Side-chain substitutions in a minibinder against a Paenibacillus SRPBCC protein

The target is an SRPBCC domain-containing protein from Paenibacillus.

Target sequence: MFLKKKKSASSPGPTPSGKRGLYMTRVFDAPRDELFELFTQGEHMKNWWGPRGYEMTILGQELAPGGFIHYKQQSPEGNVMWGKFTYREIEAPEKLVYANSFADETGKTVRAYFSKDWPLEIVNTVTFEQTEDGRTKLTLQGQPEDAKKAENRVFEALRDHLKQGFTETFDLLDEYIEKRKSQ

Starting binder: EEDDEEFPDEDAGYEPDAPQYSEEQYKALRILFRIMVRNDKPKLKRFLERYAPLRDKLKYAMRVLGVKTN

Computed backbone of the complex, before any changes:
């Protein structure tokens, strides 16, 4: 039972812990160890980390605190973007903390090409909890890291759009999970 | 001289670390960014109509910024 919306607008709960960041949960039909592996192995990530329709290439990965995964996203039209996760904490199989940023082709962190006010790095905390029926509840909590006031305002203004983007990416993860079962 | 009062370039002069697009494309991206930050749906619709020839070049940023594309 996940419905908690019976309270009136005069008493809506804030996001957890008073945080102003992105917050979402989702249950995936996979065991916790498997879902953690799908999030951390580049060979799996390239099948679902999206936008939909983009081809992801893993340019390098060191799965350790202080390491990173460096990737390229390419559209069918040939447009190319680079990004990376810089790992902060890796507690298999239950917790992953990473900073996500744009990158250049060599793996250097760069600011977004569309604005000086987009945060340089967004830190995501992802936790994986096994449900009683053997599935996994994923919780994602994201916020800018060391961001200027303008960057925090931009993040807050675009938070619902970012949540929608993650929802679509997690739909791709659902599809990948189901594809693995039918092979 | 192009004085575009409907689509002002409020971030003119921002230079990305490694240019990947033409100045026209970067200008469109900067304009789109402010439309999305303000959640101005009527202006977004007009932007997409005016800048339709650039759609393929803007597609990744549009997905990041939550613009629905088919």
């Amino acid at each position: 039972m996940f419905l908690k919306k019976k309270k009136s607008a005069s008493s809506p709960g804030p996001t957890p812990s008073g945080k102003r960041g992105l917050y979402m949960t989702r249950v995936f039909d996979a065991p916790r160890d498997e879902l953690f592996e799908l999030f951390t192995q580049g060979e799996h990530m390239k099948n679902w980390w999206g936008p939909r329709g983009y081809e992801m290439t893993i340019l390098g990965q060191e799965l350790a605190p202080g390491g990173f995964i460096h990737y390229k996203q390419q559209s069918p039209e040939g447009n190319v973007m680079w990004g990376k996760f810089t790992y902060r904490e890796i507690e298999a199989p239950e917790k992953l903390v990473y900073a996500n940023s744009f990158a250049d082709e060599t793996g250097k962190t760069v600011r977004a090409y569309f604005s000086k006010d987009w945060p340089l790095e967004i830190v995501n905390t992802v936790t994986f909890e096994q449900t009683e029926d053997g599935r996994t509840k994923l919780t994602l909590q994201g916020q800018p890291e060391d961001a200027k006031k303008a960057e925090n305002r931009v993040f807050e203004a675009l938070r619902d759009h970012l949540k929608q983007g993650f929802t679509e990416t997690f739909d791709l993860l659902d599809e990948y999970i189901e594809k693995r079962k039918s092979q | 001289e192009e004085d575009d009062e409907e689509f002002p370039d409020e971030d003119a002069g921002y230079e990305p670390d490694a240019p990947q697009y033409s100045e026209e494309q970067y200008k469109a991206l900067r304009i789109l960014f402010r439309i999305m930050v303000r959640n101005d749906k009527p202006k977004l619709k007009r932007f997409l109509e005016r800048y339709a020839p650039l759609r393929d070049k803007l597609k990744y940023a549009m997905r990041v910024l939550g613009v629905k594309t088919n």

All structures and changes in binding described here are computed predictions, not measurements.

Each mutant is compared with the reference, the best design so far, initially the starting binder. Y21F removes the hydroxyl from a loop tyrosine that lies against target Met81 and Tyr113. This is expected to hurt binding greatly. The mutant cannot be placed reliably on the target, so the hydroxyl seems to matter, but the contacts do not show why.

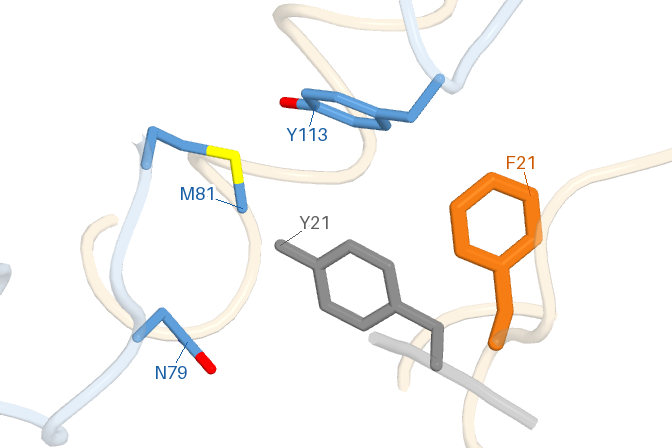
Y21F laid onto the reference pose, with the old side chain gray, the new one orange, and target Asn79, Met81 and Tyr113 blue. Each close-up shows one of several predicted models, with close polar atoms joined by dashes; the description keeps to bonds found in a majority of the models.

F33R changes a helix 1 phenylalanine that touches target Phe114, Ser115, Val154 and Leu158. Predicted binding is badly hurt, and no dependable pose emerges. A charged side chain is probably costly to bury in this largely nonpolar patch.

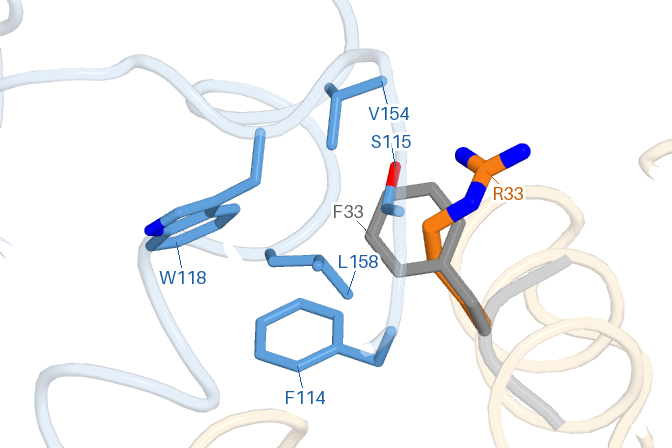
F33R with target Phe114, Ser115, Trp118, Val154 and Leu158.

F33I offers the same patch an isoleucine. It is expected to hurt, though less than arginine. The pose is again uncertain, but the comparison suggests that hydrophobicity supplies only part of what the broad, flat ring provides.

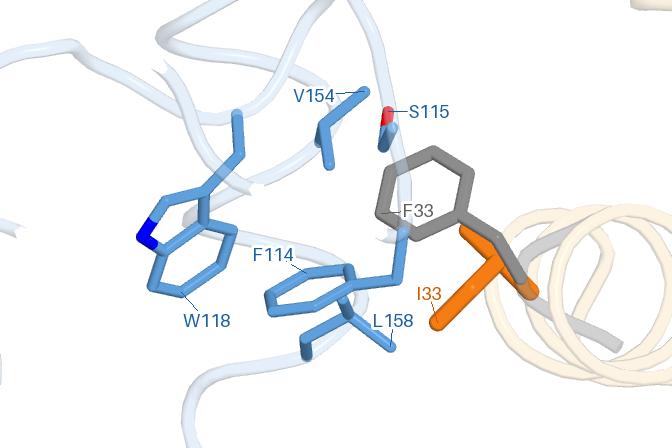
F33I with target Phe114, Ser115, Trp118, Val154 and Leu158.

L29G deletes a helix 1 side chain resting on target Tyr113 and Phe114. The substitution is expected to hurt severely, and it leaves no trustworthy pose. With these neighbors, glycine may open a gap beside the two rings and loosen the helix.

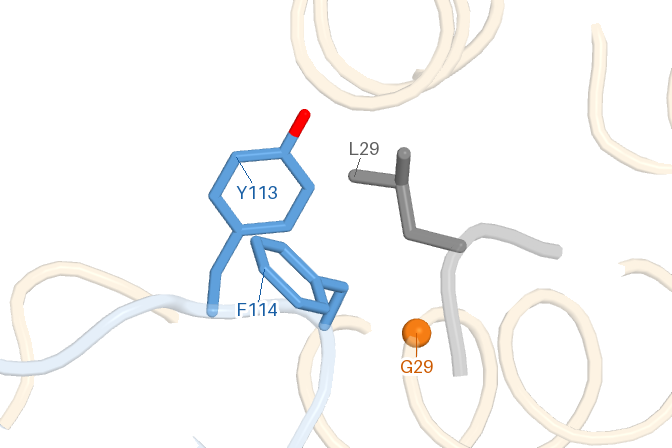
L29G with target Tyr113 and Phe114.

L29V puts a shorter, branched side chain against those rings. Predicted binding is essentially unchanged, so the reference stays. Valine still reaches both, while a hydrogen bond is gained and some packing lost elsewhere. A modest nonpolar group apparently suffices here.

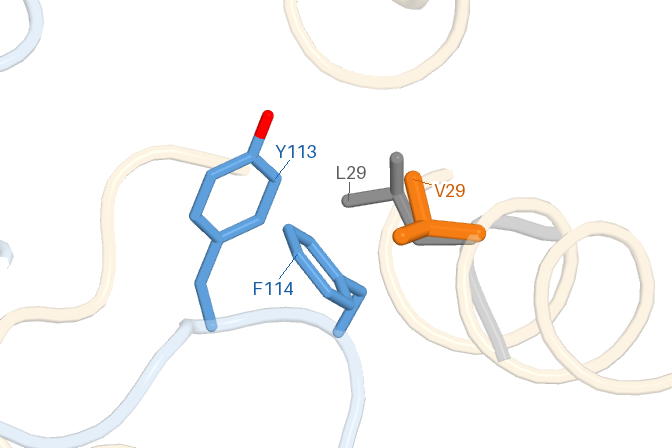
L29V with target Tyr113 and Phe114.

Y26K replaces another helix 1 residue that leans on target Tyr113. This is expected to help, and the mutant becomes the reference. Lys26 makes no persistent target contact in this model, so direct contacts do not explain the gain.

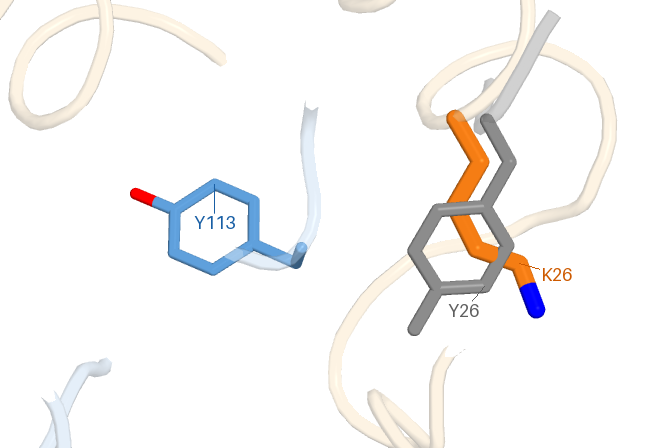
Y26K with target Tyr113.

R30V+V37I+R63Y spans two helices. In helix 1, Arg30 grazes target Phe114, and Val37 meets target Val154 and Leu158. In helix 3, Arg63 lies on target Pro51, forms a salt bridge with Glu168, and hydrogen-bonds to Thr169 and the Gly165 backbone. Together the substitutions are expected to hurt greatly, with no reliable pose. Lost polar bonds or a poorer fit of helix 1 could be responsible, but no single substitution can be blamed.

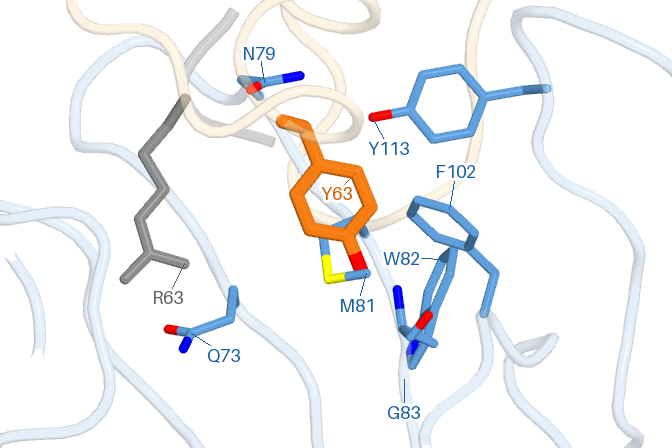
R63Y, with the mutant laid onto the reference pose, and target residues including Gln73, Met81, Phe102 and Tyr113.

Q20Y alters a loop glutamine that hydrogen-bonds to the backbone of target Val80. The prediction is that it hurts. Tyrosine lies against target Trp82 and bonds to Glu105, while binder Tyr21 loses its hydrogen bond to target Asn79. The new contacts seem not to repay those given up.

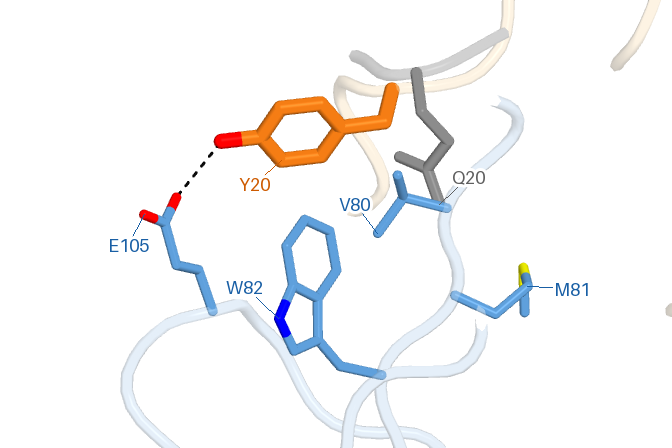
Q20Y with target Val80, Met81, Trp82 and Glu105.

Y14I replaces a loop tyrosine that hydrogen-bonds to the backbone of target Ala112 and rests along Ser115 and Lys116. It is expected to hurt a great deal. Isoleucine finds no lasting partner, probably because it has neither the reach nor the hydroxyl to hold this target loop.

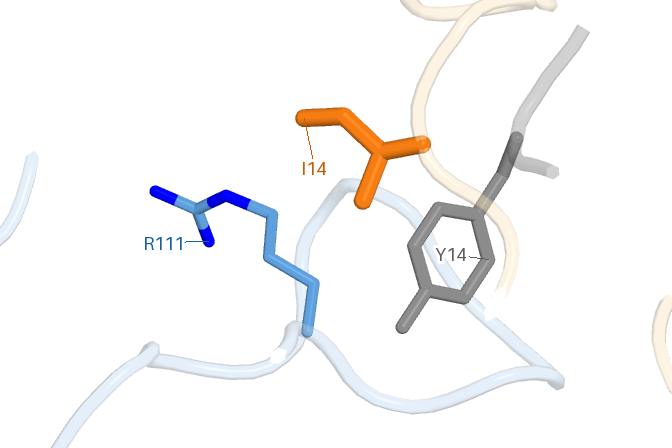
Y14I, with the reference binder laid onto the new pose, and target Arg111.

R63W exchanges the helix 3 arginine that contacts target Pro51, Gly165, Glu168 and Thr169. This substitution is expected to help greatly and joins Y26K in the reference. Tryptophan covers target Trp49, Gly50 and Pro51 and still bonds to Thr169. Binder Asn39 and Tyr60 also gain hydrogen bonds to target His161 and Gln73, respectively. A broad ring that can donate a hydrogen bond appears to be worth more here than the salt bridge.

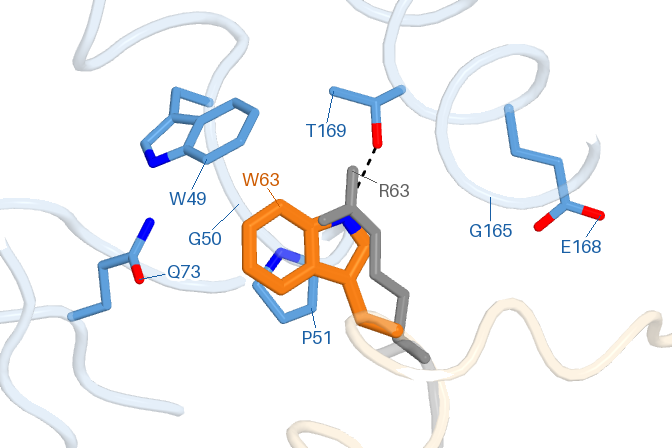
R63W with target Trp49, Gly50, Pro51, Glu168 and Thr169.

In F33Y+D56E+V64E, the original Phe33 touches target Phe114, Ser115 and Val154. In helix 3, Asp56 sits against the like-charged target Glu77, and Val64 meets target Phe102, Phe114 and Trp118. The combination is expected to hurt badly. Tyr33 keeps its packing and adds a bond to target Ser115, Glu56 remains near Glu77, and Glu64 retains only Phe102. Burying a carboxylate among aromatic rings is a plausible cause, though it is not isolated.

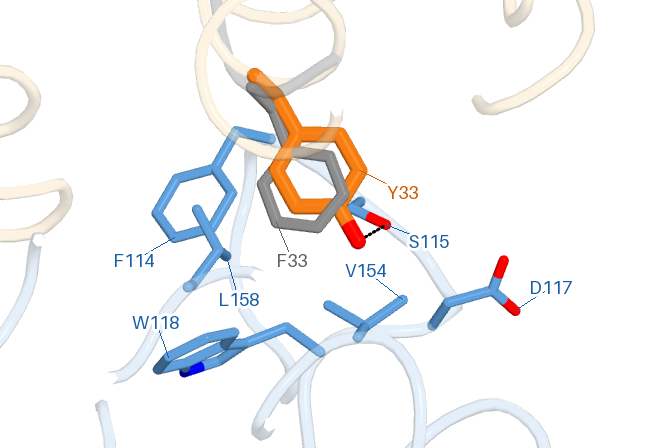
F33Y with target Phe114, Ser115, Asp117 and Val154.

K68P changes a residue in the binder's terminal loop that lies against target Gln164. It is expected neither to help nor to hurt appreciably, and the reference stands. Proline only brushes target Glu168, suggesting that the lysine contact contributes little.

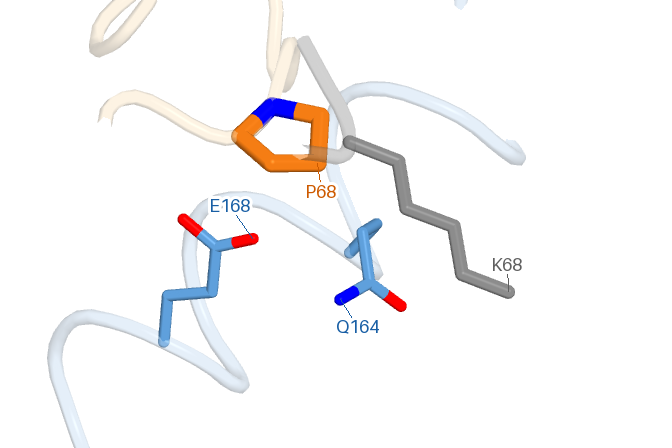
K68P with target Gln164 and Glu168.

G66M adds a side chain just after helix 3, where glycine skims target His161, Gln164 and Gly165. Modelled binding is hurt severely. Methionine presses on Gly165, while binder Asn39 and Tyr60 lose their hydrogen bonds and Tyr21 leaves target Met81. The added bulk may nudge the partners apart, or the turn may need glycine's flexibility.

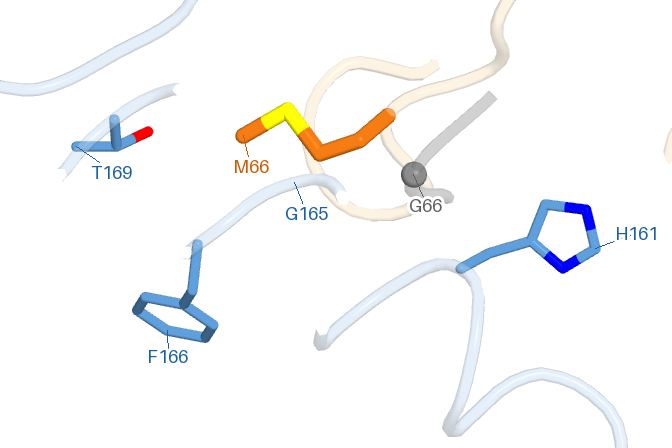
G66M with target His161, Gly165, Phe166 and Thr169.

K57E+Y60F+V64A lies wholly in helix 3. Lys57 grazes target Asn79, and Val64 meets the target's aromatic cluster. Tyr60 contacts target Pro51, Tyr54, Met81, Phe102 and Tyr113 and hydrogen-bonds to Gln73. This mutant is expected to hurt binding greatly. Glu57 remains peripheral, Phe60 keeps most of the packing without the hydrogen bond, and Ala64 merely brushes target Leu162. The missing hydroxyl, the vacated space and the reversed charge could each contribute.

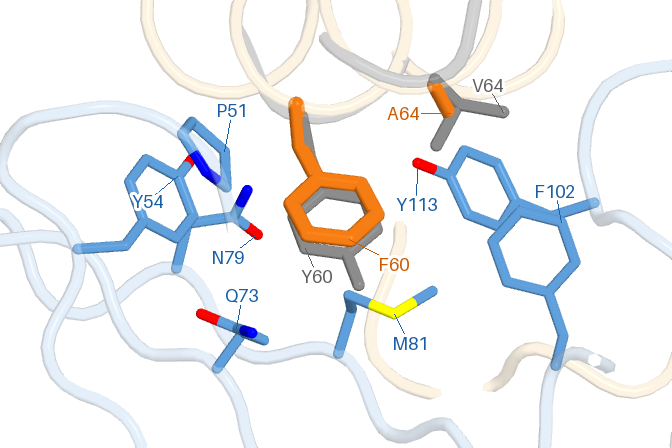
Y60F+V64A with target Pro51, Tyr54, Gln73, Met81, Phe102 and Tyr113.

V64W enlarges the side chain facing target Phe102, Phe114 and Trp118. Little change in binding is expected, and the reference keeps valine. Tryptophan reaches the same rings, but binder Tyr14, Tyr60 and Ala61 each lose some packing. The site seems to accommodate bulk at the expense of other contacts.

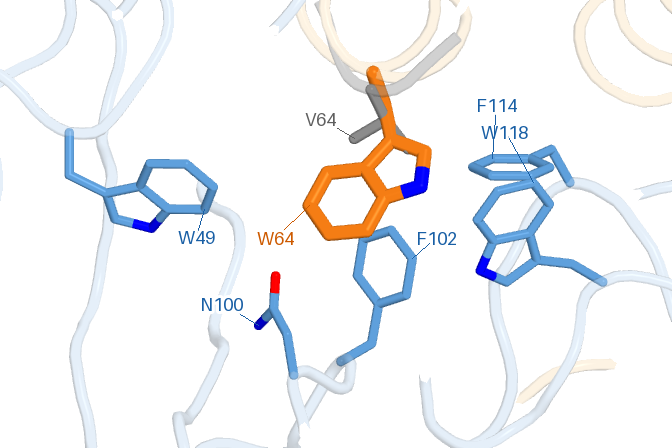
V64W with target Trp49, Phe102, Phe114 and Trp118.

D56N+V64F+G66L changes the aspartate beside target Glu77, the valine in the aromatic cluster and the glycine near target Gly165. The set is expected to hurt. The binder shifts, and none of the new side chains holds a stable target contact. Since position 64 tolerates tryptophan and G66M alone is unfavorable, Leu66 is a reasonable but unproven suspect.

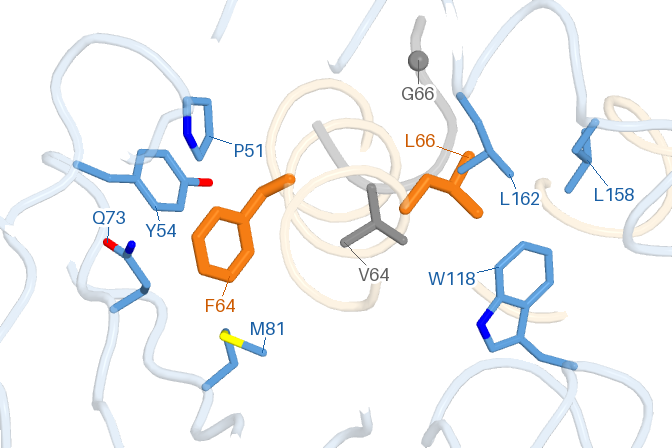
V64F+G66L with target residues including Met81, Trp118, Leu158 and Leu162.

W63Q replaces the ring that covers target Trp49, Gly50 and Pro51 and bonds to Thr169. The prediction is that this hurts greatly. Glutamine keeps the hydrogen bond and the Pro51 contact but loses Trp49 and Gly50, and binder Val64 parts from target Phe102 and Phe114. Tryptophan's advantage therefore probably lies in its broad surface.

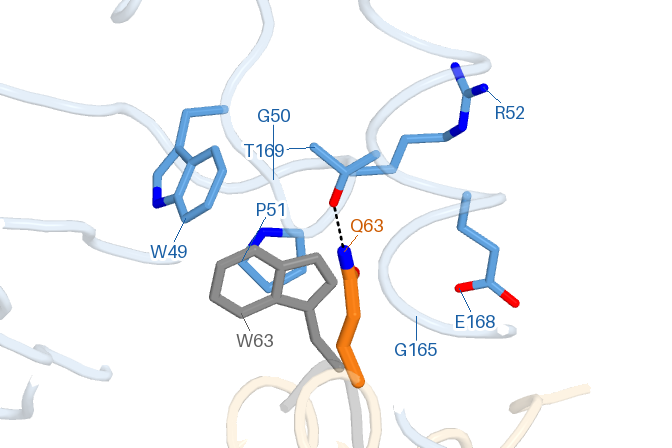
W63Q with target Trp49, Gly50, Pro51 and Thr169.

L29G+K57F+K68P changes Leu29, now resting on target Tyr113, Lys57, which grazes target Asn79, and Lys68, beside target Gln164. The combination is expected to help and becomes the reference. Phe57 lies against Asn79 and Tyr113, while Gly29 and Pro68 make only glancing contact. Given that L29G alone is strongly unfavorable in the starting binder and K68P alone is neutral, Phe57 may take over the leucine's role at Tyr113. It is not tested alone, however, and the earlier substitutions may also make glycine tolerable.

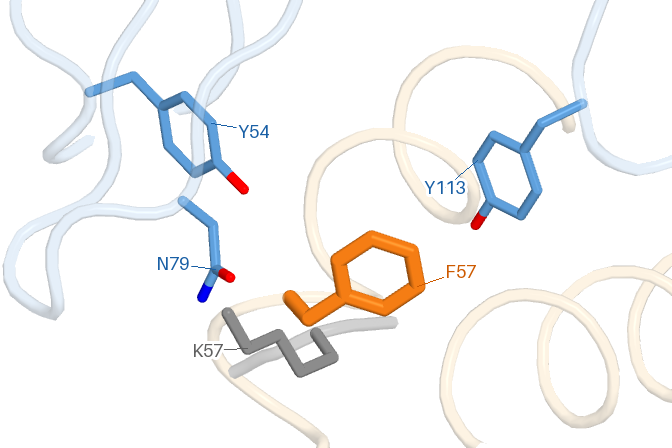
K57F with target Tyr54, Asn79 and Tyr113.

The best design overall carries Y26K+L29G+K57F+R63W+K68P. Together these are expected to help greatly relative to the start, and the interface is modelled with confidence.

Final binder: EEDDEEFPDEDAGYEPDAPQYSEEQKKAGRILFRIMVRNDKPKLKRFLERYAPLRDFLKYAMWVLGVPTN

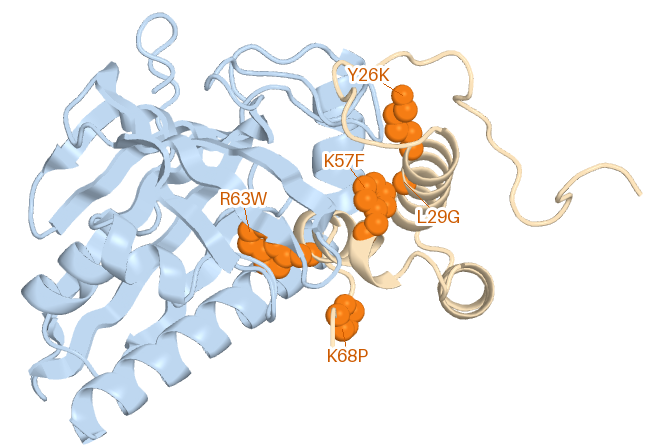
The final complex, with the target pale blue, the binder pale orange and side chains that differ from the start as orange spheres.

The predictions favor a binder that meets this target's nonpolar patches with aromatic rings. On helix 3, they favor tryptophan at 63 over arginine or glutamine, covering target Trp49 through Pro51 and bonding to Thr169. Tyrosine at 60 packs broadly, and a nonpolar residue at 64, where valine is enough, faces target Phe102 and Trp118. On helix 1, phenylalanine at 33 suits target Phe114 and Val154, and lysine is preferred to tyrosine at 26. Target Tyr113 appears to want a nonpolar partner, either leucine or valine at binder position 29 or possibly phenylalanine at 57. In the binder's leading loop, the preference is for tyrosines at 14 and 21 and glutamine at 20, whereas position 68 in the tail accepts lysine or proline.

The predictions argue against arginine or isoleucine at 33, a bulky replacement for binder Gly66, and removing the side chain at 29 with nothing to compensate. Less certainly, because the evidence comes from combined substitutions, they also disfavor a charged or very small residue at 64.